# Fitting a nanobody to a surface of mixed chemistry

How can one binder suit both greasy and charged groups on a small surface? This site on an Aspergillus inhibitor I9 domain-containing protein mixes hydrophobic I4, M44 and I46, aromatic Y6, Y39 and F42, and acidic E35, E37 and E67.

Target: MPVIVYVADREMFRDDDSIFHEILASHGIQKGDYEVELYATFPMLIFDELSDDVISELETIEVVQIERVD

Starting nanobody: EVQLLESGGGLVQPGGSLRLSCAASGRIGHILLMAWFRQAPGKERELVSEIAGRINTYYADSVKGRFTISRDNSKNTLYLQMNSLKPEDTAVYYCNADVLYSSDKENYWGQGTLVTVSS

Predicted structure:
Amino acid sequence: MPVIVYVADREMFRDDDSIFHEILASHGIQKGDYEVELYATFPMLIFDELSDDVISELETIEVVQIERVD
Amino acid sequence: EVQLLESGGGLVQPGGSLRLSCAASGRIGHILLMAWFRQAPGKERELVSEIAGRINTYYADSVKGRFTISRDNSKNTLYLQMNSLKPEDTAVYYCNADVLYSSDKENYWGQGTLVTVSS
């Protein structure tokens, strides 16, 4: 089930040491494990799948919005 | 696939307001982003405003503070509230959407709605 992650803060995404990337790394998720689209506004990440544990951790970040694709 | 249909264009005096709508219909898929573009006669099409997800909005400098983009997911409809209209806002306004179908991302355009700002 695809999962879409919107990051409403470019620096949160660009900073490899941000809490966003720390959470991904703690679950073994690295660059290349997802597609990234950069629009005029903010990064959008497309995952083929993403566990509920990772989703729950990412949602603690105020600038992160997550959508599940049915 | 998805079909986008704009409405709400028309003739309005400078300083007036219009609300554009873009209804999505057909096999809609998962909408990643929706946007408004405009094209004035003799000019290239330009991005006016976009909305990604629920909270990520962008406005071109020329419309910031005057235009408001919004989306009603229960109606699969995108809106553009245009206030304090100026003659330079005269253009055909187009709705655009990035949509995810299974694993494929596709982009779609509406046919446009004409906005004329003139006395």

All structures and binding effects here are computed predictions, not measurements. Numbering is sequential along each chain, rather than by an antibody scheme. Residues belong to the binder unless assigned to the target. Each variant is built on the running best and compared with it.

## 1. L32I + E50A

L32 in CDR1 rests on target I4 and M44, while E50 in CDR2 hydrogen-bonds to the backbone of target A40 and T41. Will these changes let the binder engage more strongly?

Result: No, about as strongly, by prediction. I32 gives up target M44 and A50 loses the hydrogen bonds, but L33 now reaches target F42 and M44, perhaps compensating. The starting design stays.

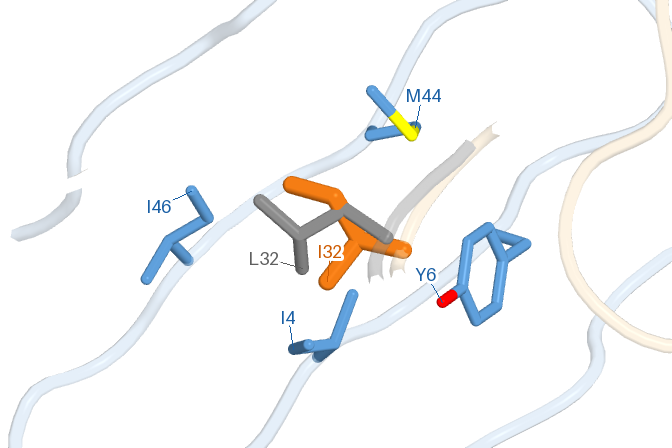
L32I beside target I4, Y6, M44 and I46, with the old side chain gray, the new one orange and target residues blue. Dashes in these pictures mark polar contacts in a single prediction; the description keeps to bonds found in a majority of the models.

## 2. H30N + I31L

In CDR1, H30 hydrogen-bonds to target E67 and leans on target V69; I31 only grazes target Y6 and E67. Does this variant gain or lose affinity?

Result: It loses predicted affinity and is dropped. Its placement is uncertain. Asparagine may replace the histidine ring poorly, but either change could be responsible.

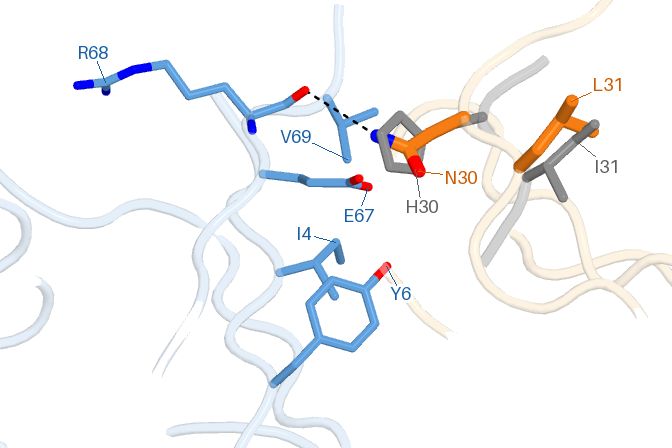
H30N + I31L near target Y6, E67 and V69.

## 3. I55V

I55 in CDR2 just brushes target Q65. Will the target be bound less tightly after I55V?

Result: No, equally tightly in the model. Valine brushes the same residue, and although its neighbours shed some packing, isoleucine's extra carbon seems dispensable. I55 stays.

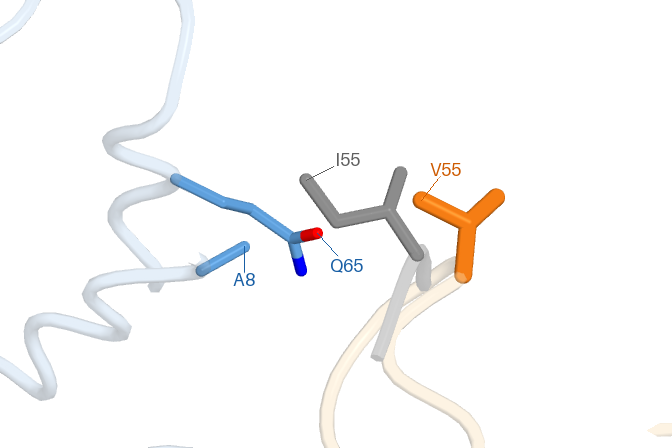
I55V near target A8 and Q65.

## 4. N56R

N56 in CDR2 lies against target A8 and F42. Does N56R reduce binding?

Result: Yes, predicted binding falls, so N56 stays. No reliable arrangement emerges, but a long, charged side chain plausibly fits badly beside these nonpolar residues.

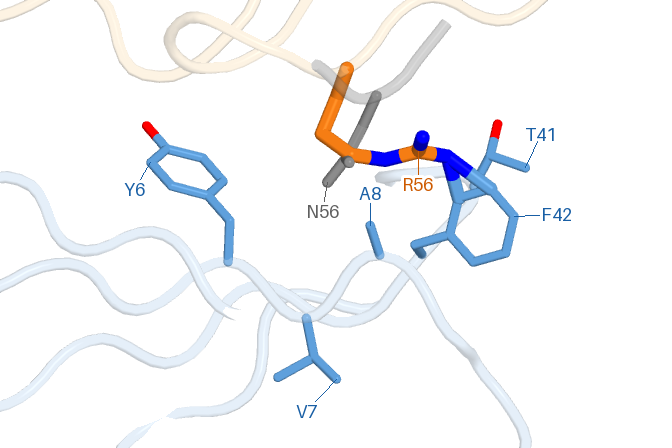
N56R near target A8, T41 and F42.

## 5. L100F

L100 in CDR3 sits just at the edge of target P2, I4 and V69. Will phenylalanine make the binder engage more strongly?

Result: No, computed binding is about the same, and L100 stays. The ring packs against target P2, I46 and V69, so added contact does not guarantee a gain.

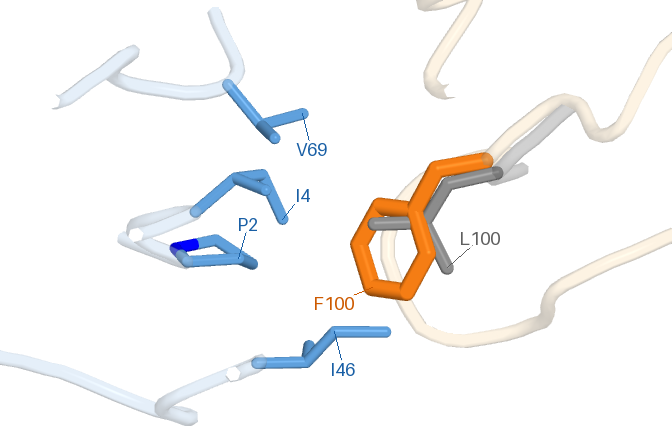
L100F with target P2, I4, I46 and V69.

## 6. T57K + K105R

T57 in CDR2 skims target T41 and F42, and K105 in CDR3 rests on target E37. Is affinity gained or lost?

Result: Neither; predicted affinity is conserved. R105 forms salt bridges with target E35 and E37, but hydrogen bonds to target A40 and Y39 disappear, possibly cancelling the benefit. Neither change is kept.

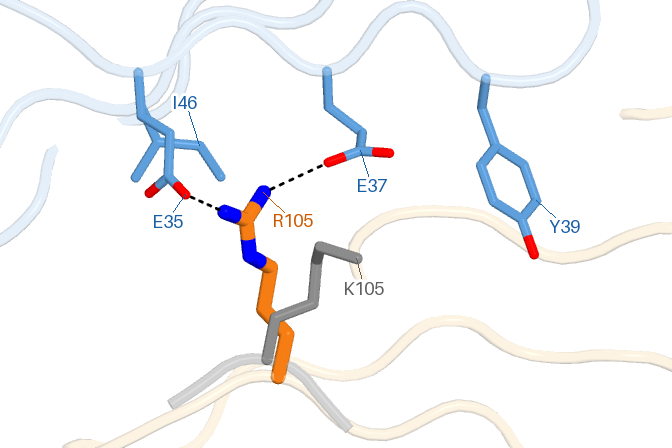
K105R with target E35, E37 and Y39.

## 7. H30I + E50L

H30 hydrogen-bonds to target E67, and E50 to the backbone of target A40 and T41. Will the target be held less tightly with hydrophobic replacements?

Result: Yes, less tightly by prediction, with no dependable placement, and the pair is discarded. Neither new side chain can hydrogen-bond. Since A50 was tolerated earlier, suspicion falls on losing histidine or on leucine's bulk.

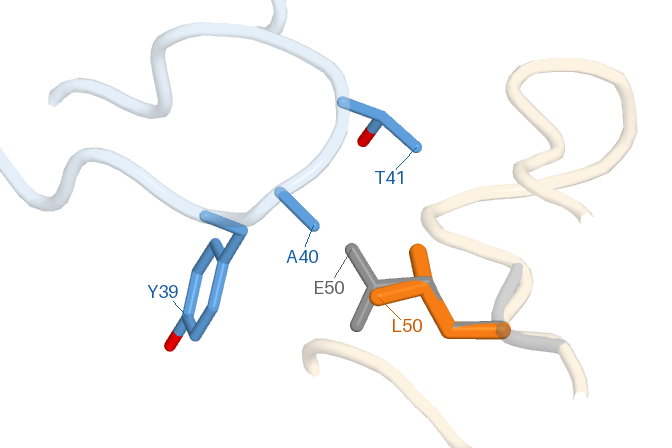
E50L, laid onto the earlier design's pose, near target Y39, A40 and T41.

## 8. Y58I + K105T

Y58 in CDR2 covers target A40 and T41, while K105 meets target E37. Do these changes reduce binding?

Result: No, modelled binding holds, though neither is adopted. I58 settles on target T41 and F42, and T105 hardly reaches the target. Neither the ring nor the positive charge appears essential here.

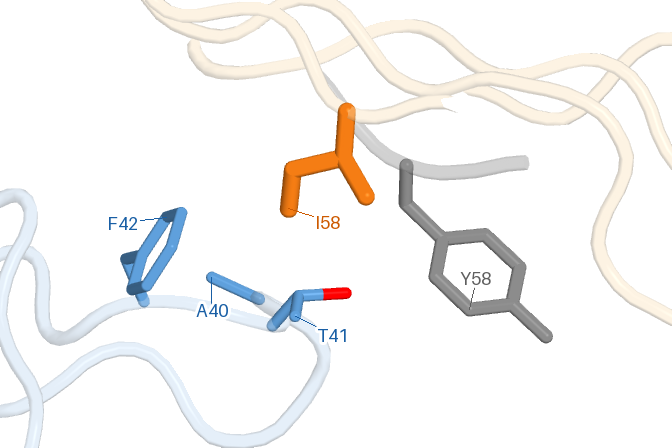
Y58I against target A40, T41 and F42.

## 9. E50Q + D98G

E50 bonds to the backbone of target A40 and T41; D98 in CDR3 hydrogen-bonds to target Y39. Will removing both acids strengthen engagement?

Result: No, the prediction is about level, and the starting design remains. Q50 hydrogen-bonds to target Y39 and T41, while G98 makes no lasting contact. Neither negative charge seems required.

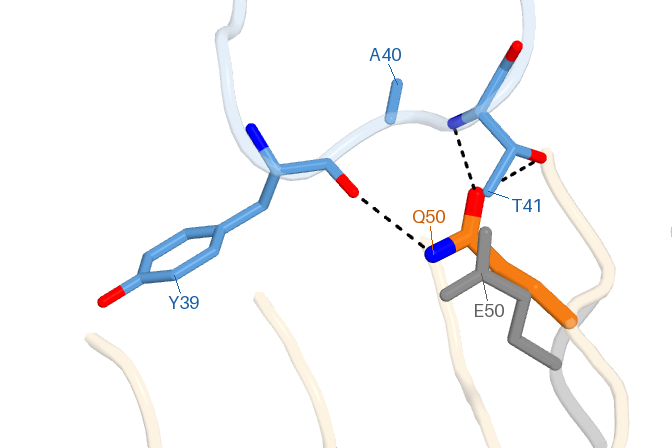
E50Q with target Y39, A40 and T41.

## 10. L32M

L32 sits on target I4 and M44, its backbone hydrogen-bonded to target Y6. Does methionine gain or lose affinity?

Result: It gains predicted affinity, becoming the running best. M32 keeps those contacts and adds target I46; its longer, flexible chain probably fits this hydrophobic patch better than branched leucine or isoleucine. Meanwhile, D98 loses its bond to target Y39 and lies near target E37.

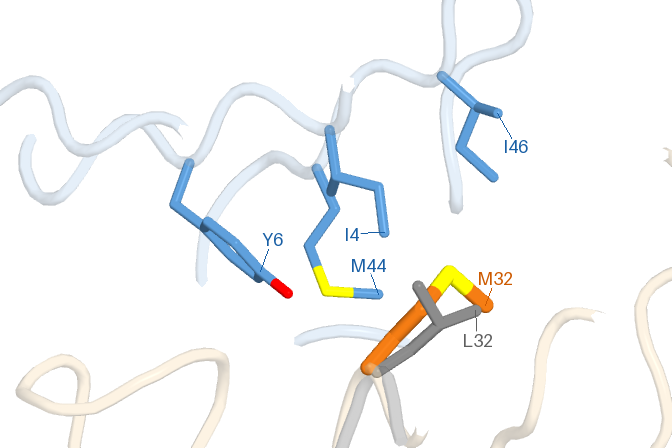
L32M among target I4, Y6, M44 and I46.

## 11. Y58F + L100S

Y58 now rests on target T41, and L100 on target I4. Will the target be bound less tightly after these changes?

Result: Yes, far less tightly in the model, with no trustworthy placement, so both are dropped. Position 58 has already tolerated losing its hydroxyl, which suggests, without isolating it, that small, polar serine leaves the hydrophobic patch uncovered.

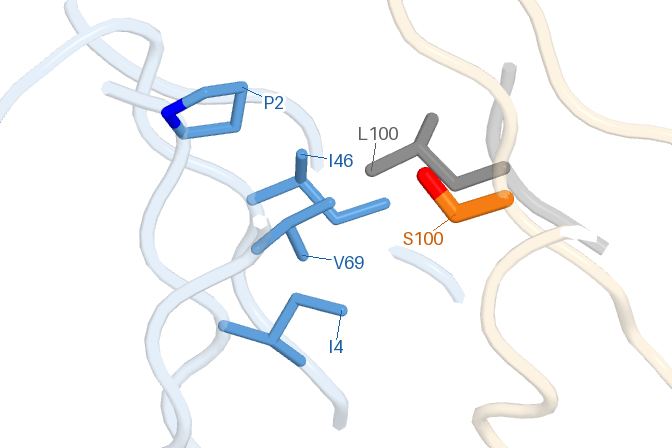
L100S near target P2, I4, I46 and V69.

## 12. I55R + D98L

I55 grazes target Q65, and D98 sits close to the like charge of target E37. Does this pair reduce binding?

Result: No, predicted binding rises greatly, making this the running best. R55 packs against target Q65 and forms a backbone hydrogen bond with it. L98 lies on target E37 and Y39, plausibly replacing repulsion with packing. The changes share the credit.

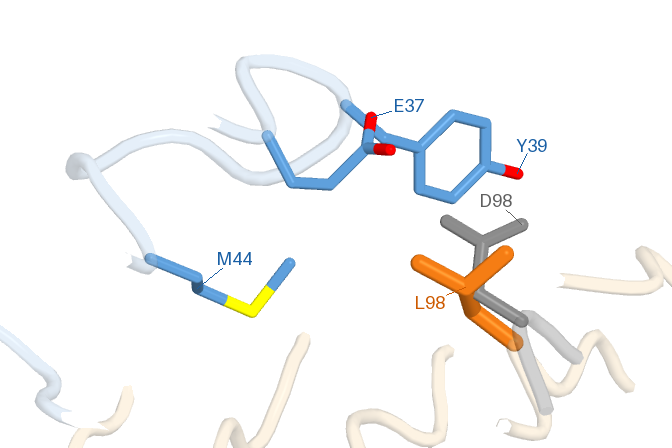
D98L with target E37, Y39 and M44.

## 13. E106Y

E106 in CDR3 has no persistent contact with the target. Will tyrosine help the binder engage more strongly?

Result: No, expected binding is about unchanged, and E106 stays. Y106 finds no lasting partner either, which probably explains its lack of effect.

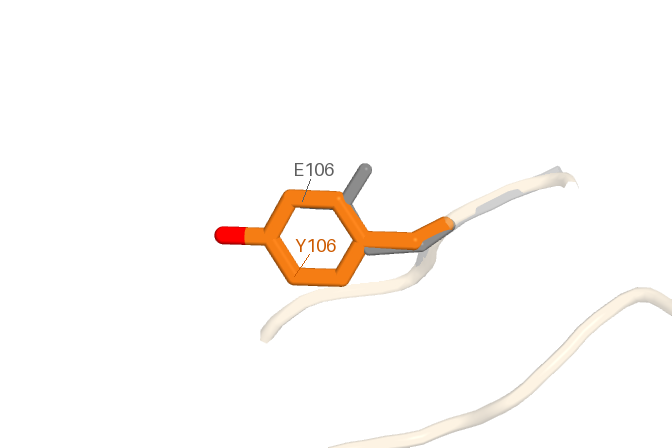
E106Y, with no target residue close enough to be drawn.

## 14. L33F + N107V

L33 in CDR1 touches target Y39, A40 and M44, while N107 in CDR3 hydrogen-bonds to target Y39. Is affinity gained or lost?

Result: Predicted affinity is gained, and both changes carry forward. F33 keeps the same partners, and V107 packs against target Y39 without the hydrogen bond. A more hydrophobic surround may suit that ring, though neither change is tested alone.

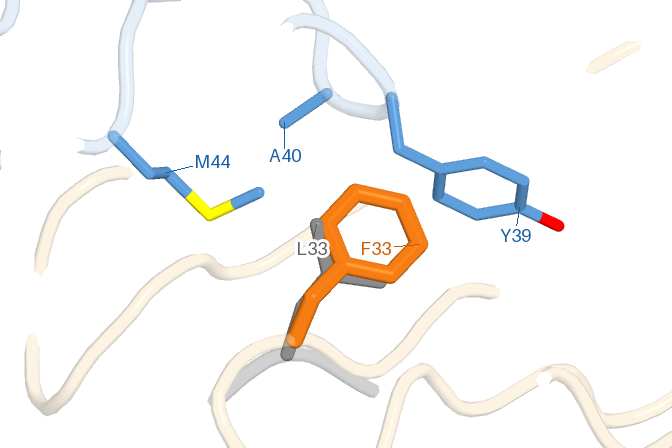
L33F against target Y39, A40 and M44.

## 15. H30K + L98N

H30 contacts target I4, E67 and V69; L98 covers target E37 and Y39. Will the target be held less tightly after these changes?

Result: Yes, far less tightly by prediction, so neither is kept. K30 forms a salt bridge with target E67 but leaves target I4, and N98 loses steady contact. The lost packing likely outweighs the new charge pair.

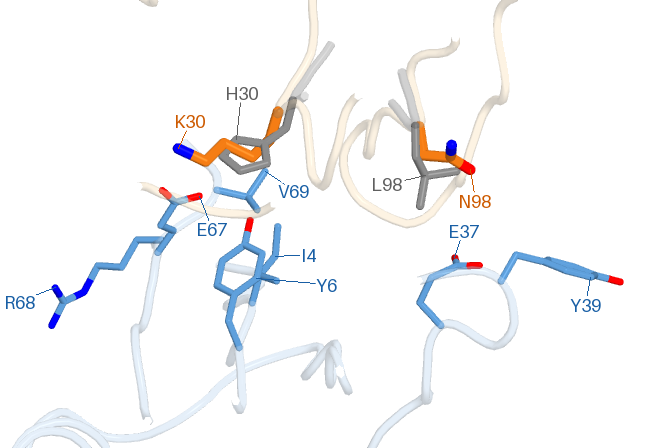
H30K + L98N with target I4, E37, Y39, E67 and V69.

## 16. G53P + L98M

G53 in CDR2 lies just beside target Y6, Q65 and E67, and L98 rests on target E37 and Y39. Do these changes reduce binding?

Result: Yes, computed binding falls sharply, placement becomes uncertain, and the pair is dropped. Proline may distort the loop, or methionine may fit worse than leucine; the two cannot be separated.

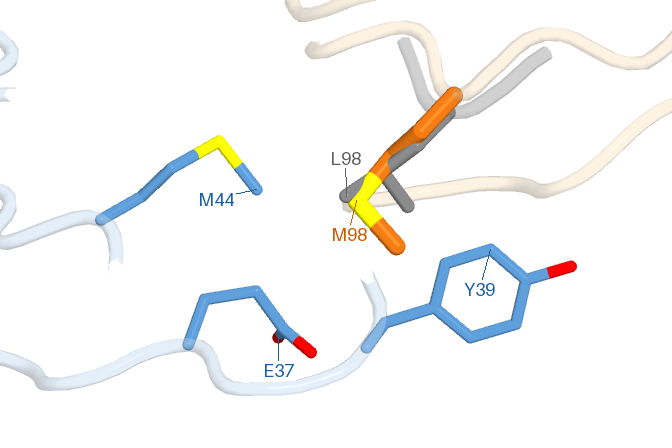
L98M near target E37, Y39 and M44.

## What this target wants

The best design is variant 14, carrying L32M + L33F + I55R + D98L + N107V. It is predicted to bind far better than the start, with a confidently modelled interface.

Final nanobody: EVQLLESGGGLVQPGGSLRLSCAASGRIGHIMFMAWFRQAPGKERELVSEIAGRRNTYYADSVKGRFTISRDNSKNTLYLQMNSLKPEDTAVYYCNALVLYSSDKEVYWGQGTLVTVSS

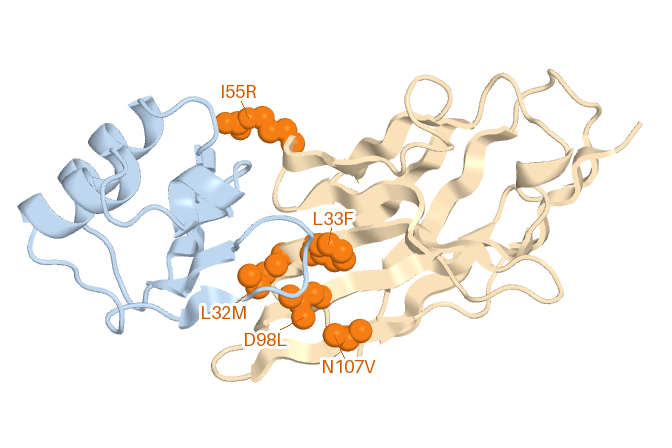
The final complex, with the target pale blue, the binder pale orange and side chains that differ from the start as orange spheres.

The predictions favor hydrophobic cover over target I4, M44 and I46, supplied by methionine at 32, the only isolated gain, and a sizeable nonpolar residue at 100. Around target Y39 they favor F33, L98 and V107. Target Q65 anchors CDR2 through backbone hydrogen bonds with A52, R54 and R55, while H30 combines packing with a hydrogen bond to target E67. Positions 50, 58 and 105 contact the target but allow some variety.

The predictions argue against arginine at 56 and, less certainly because the changes came in pairs, against replacing H30, proline at 53, serine at 100, and aspartate, asparagine or methionine in place of L98. Despite the target's acids, they favor well-fitted packing over added salt bridges.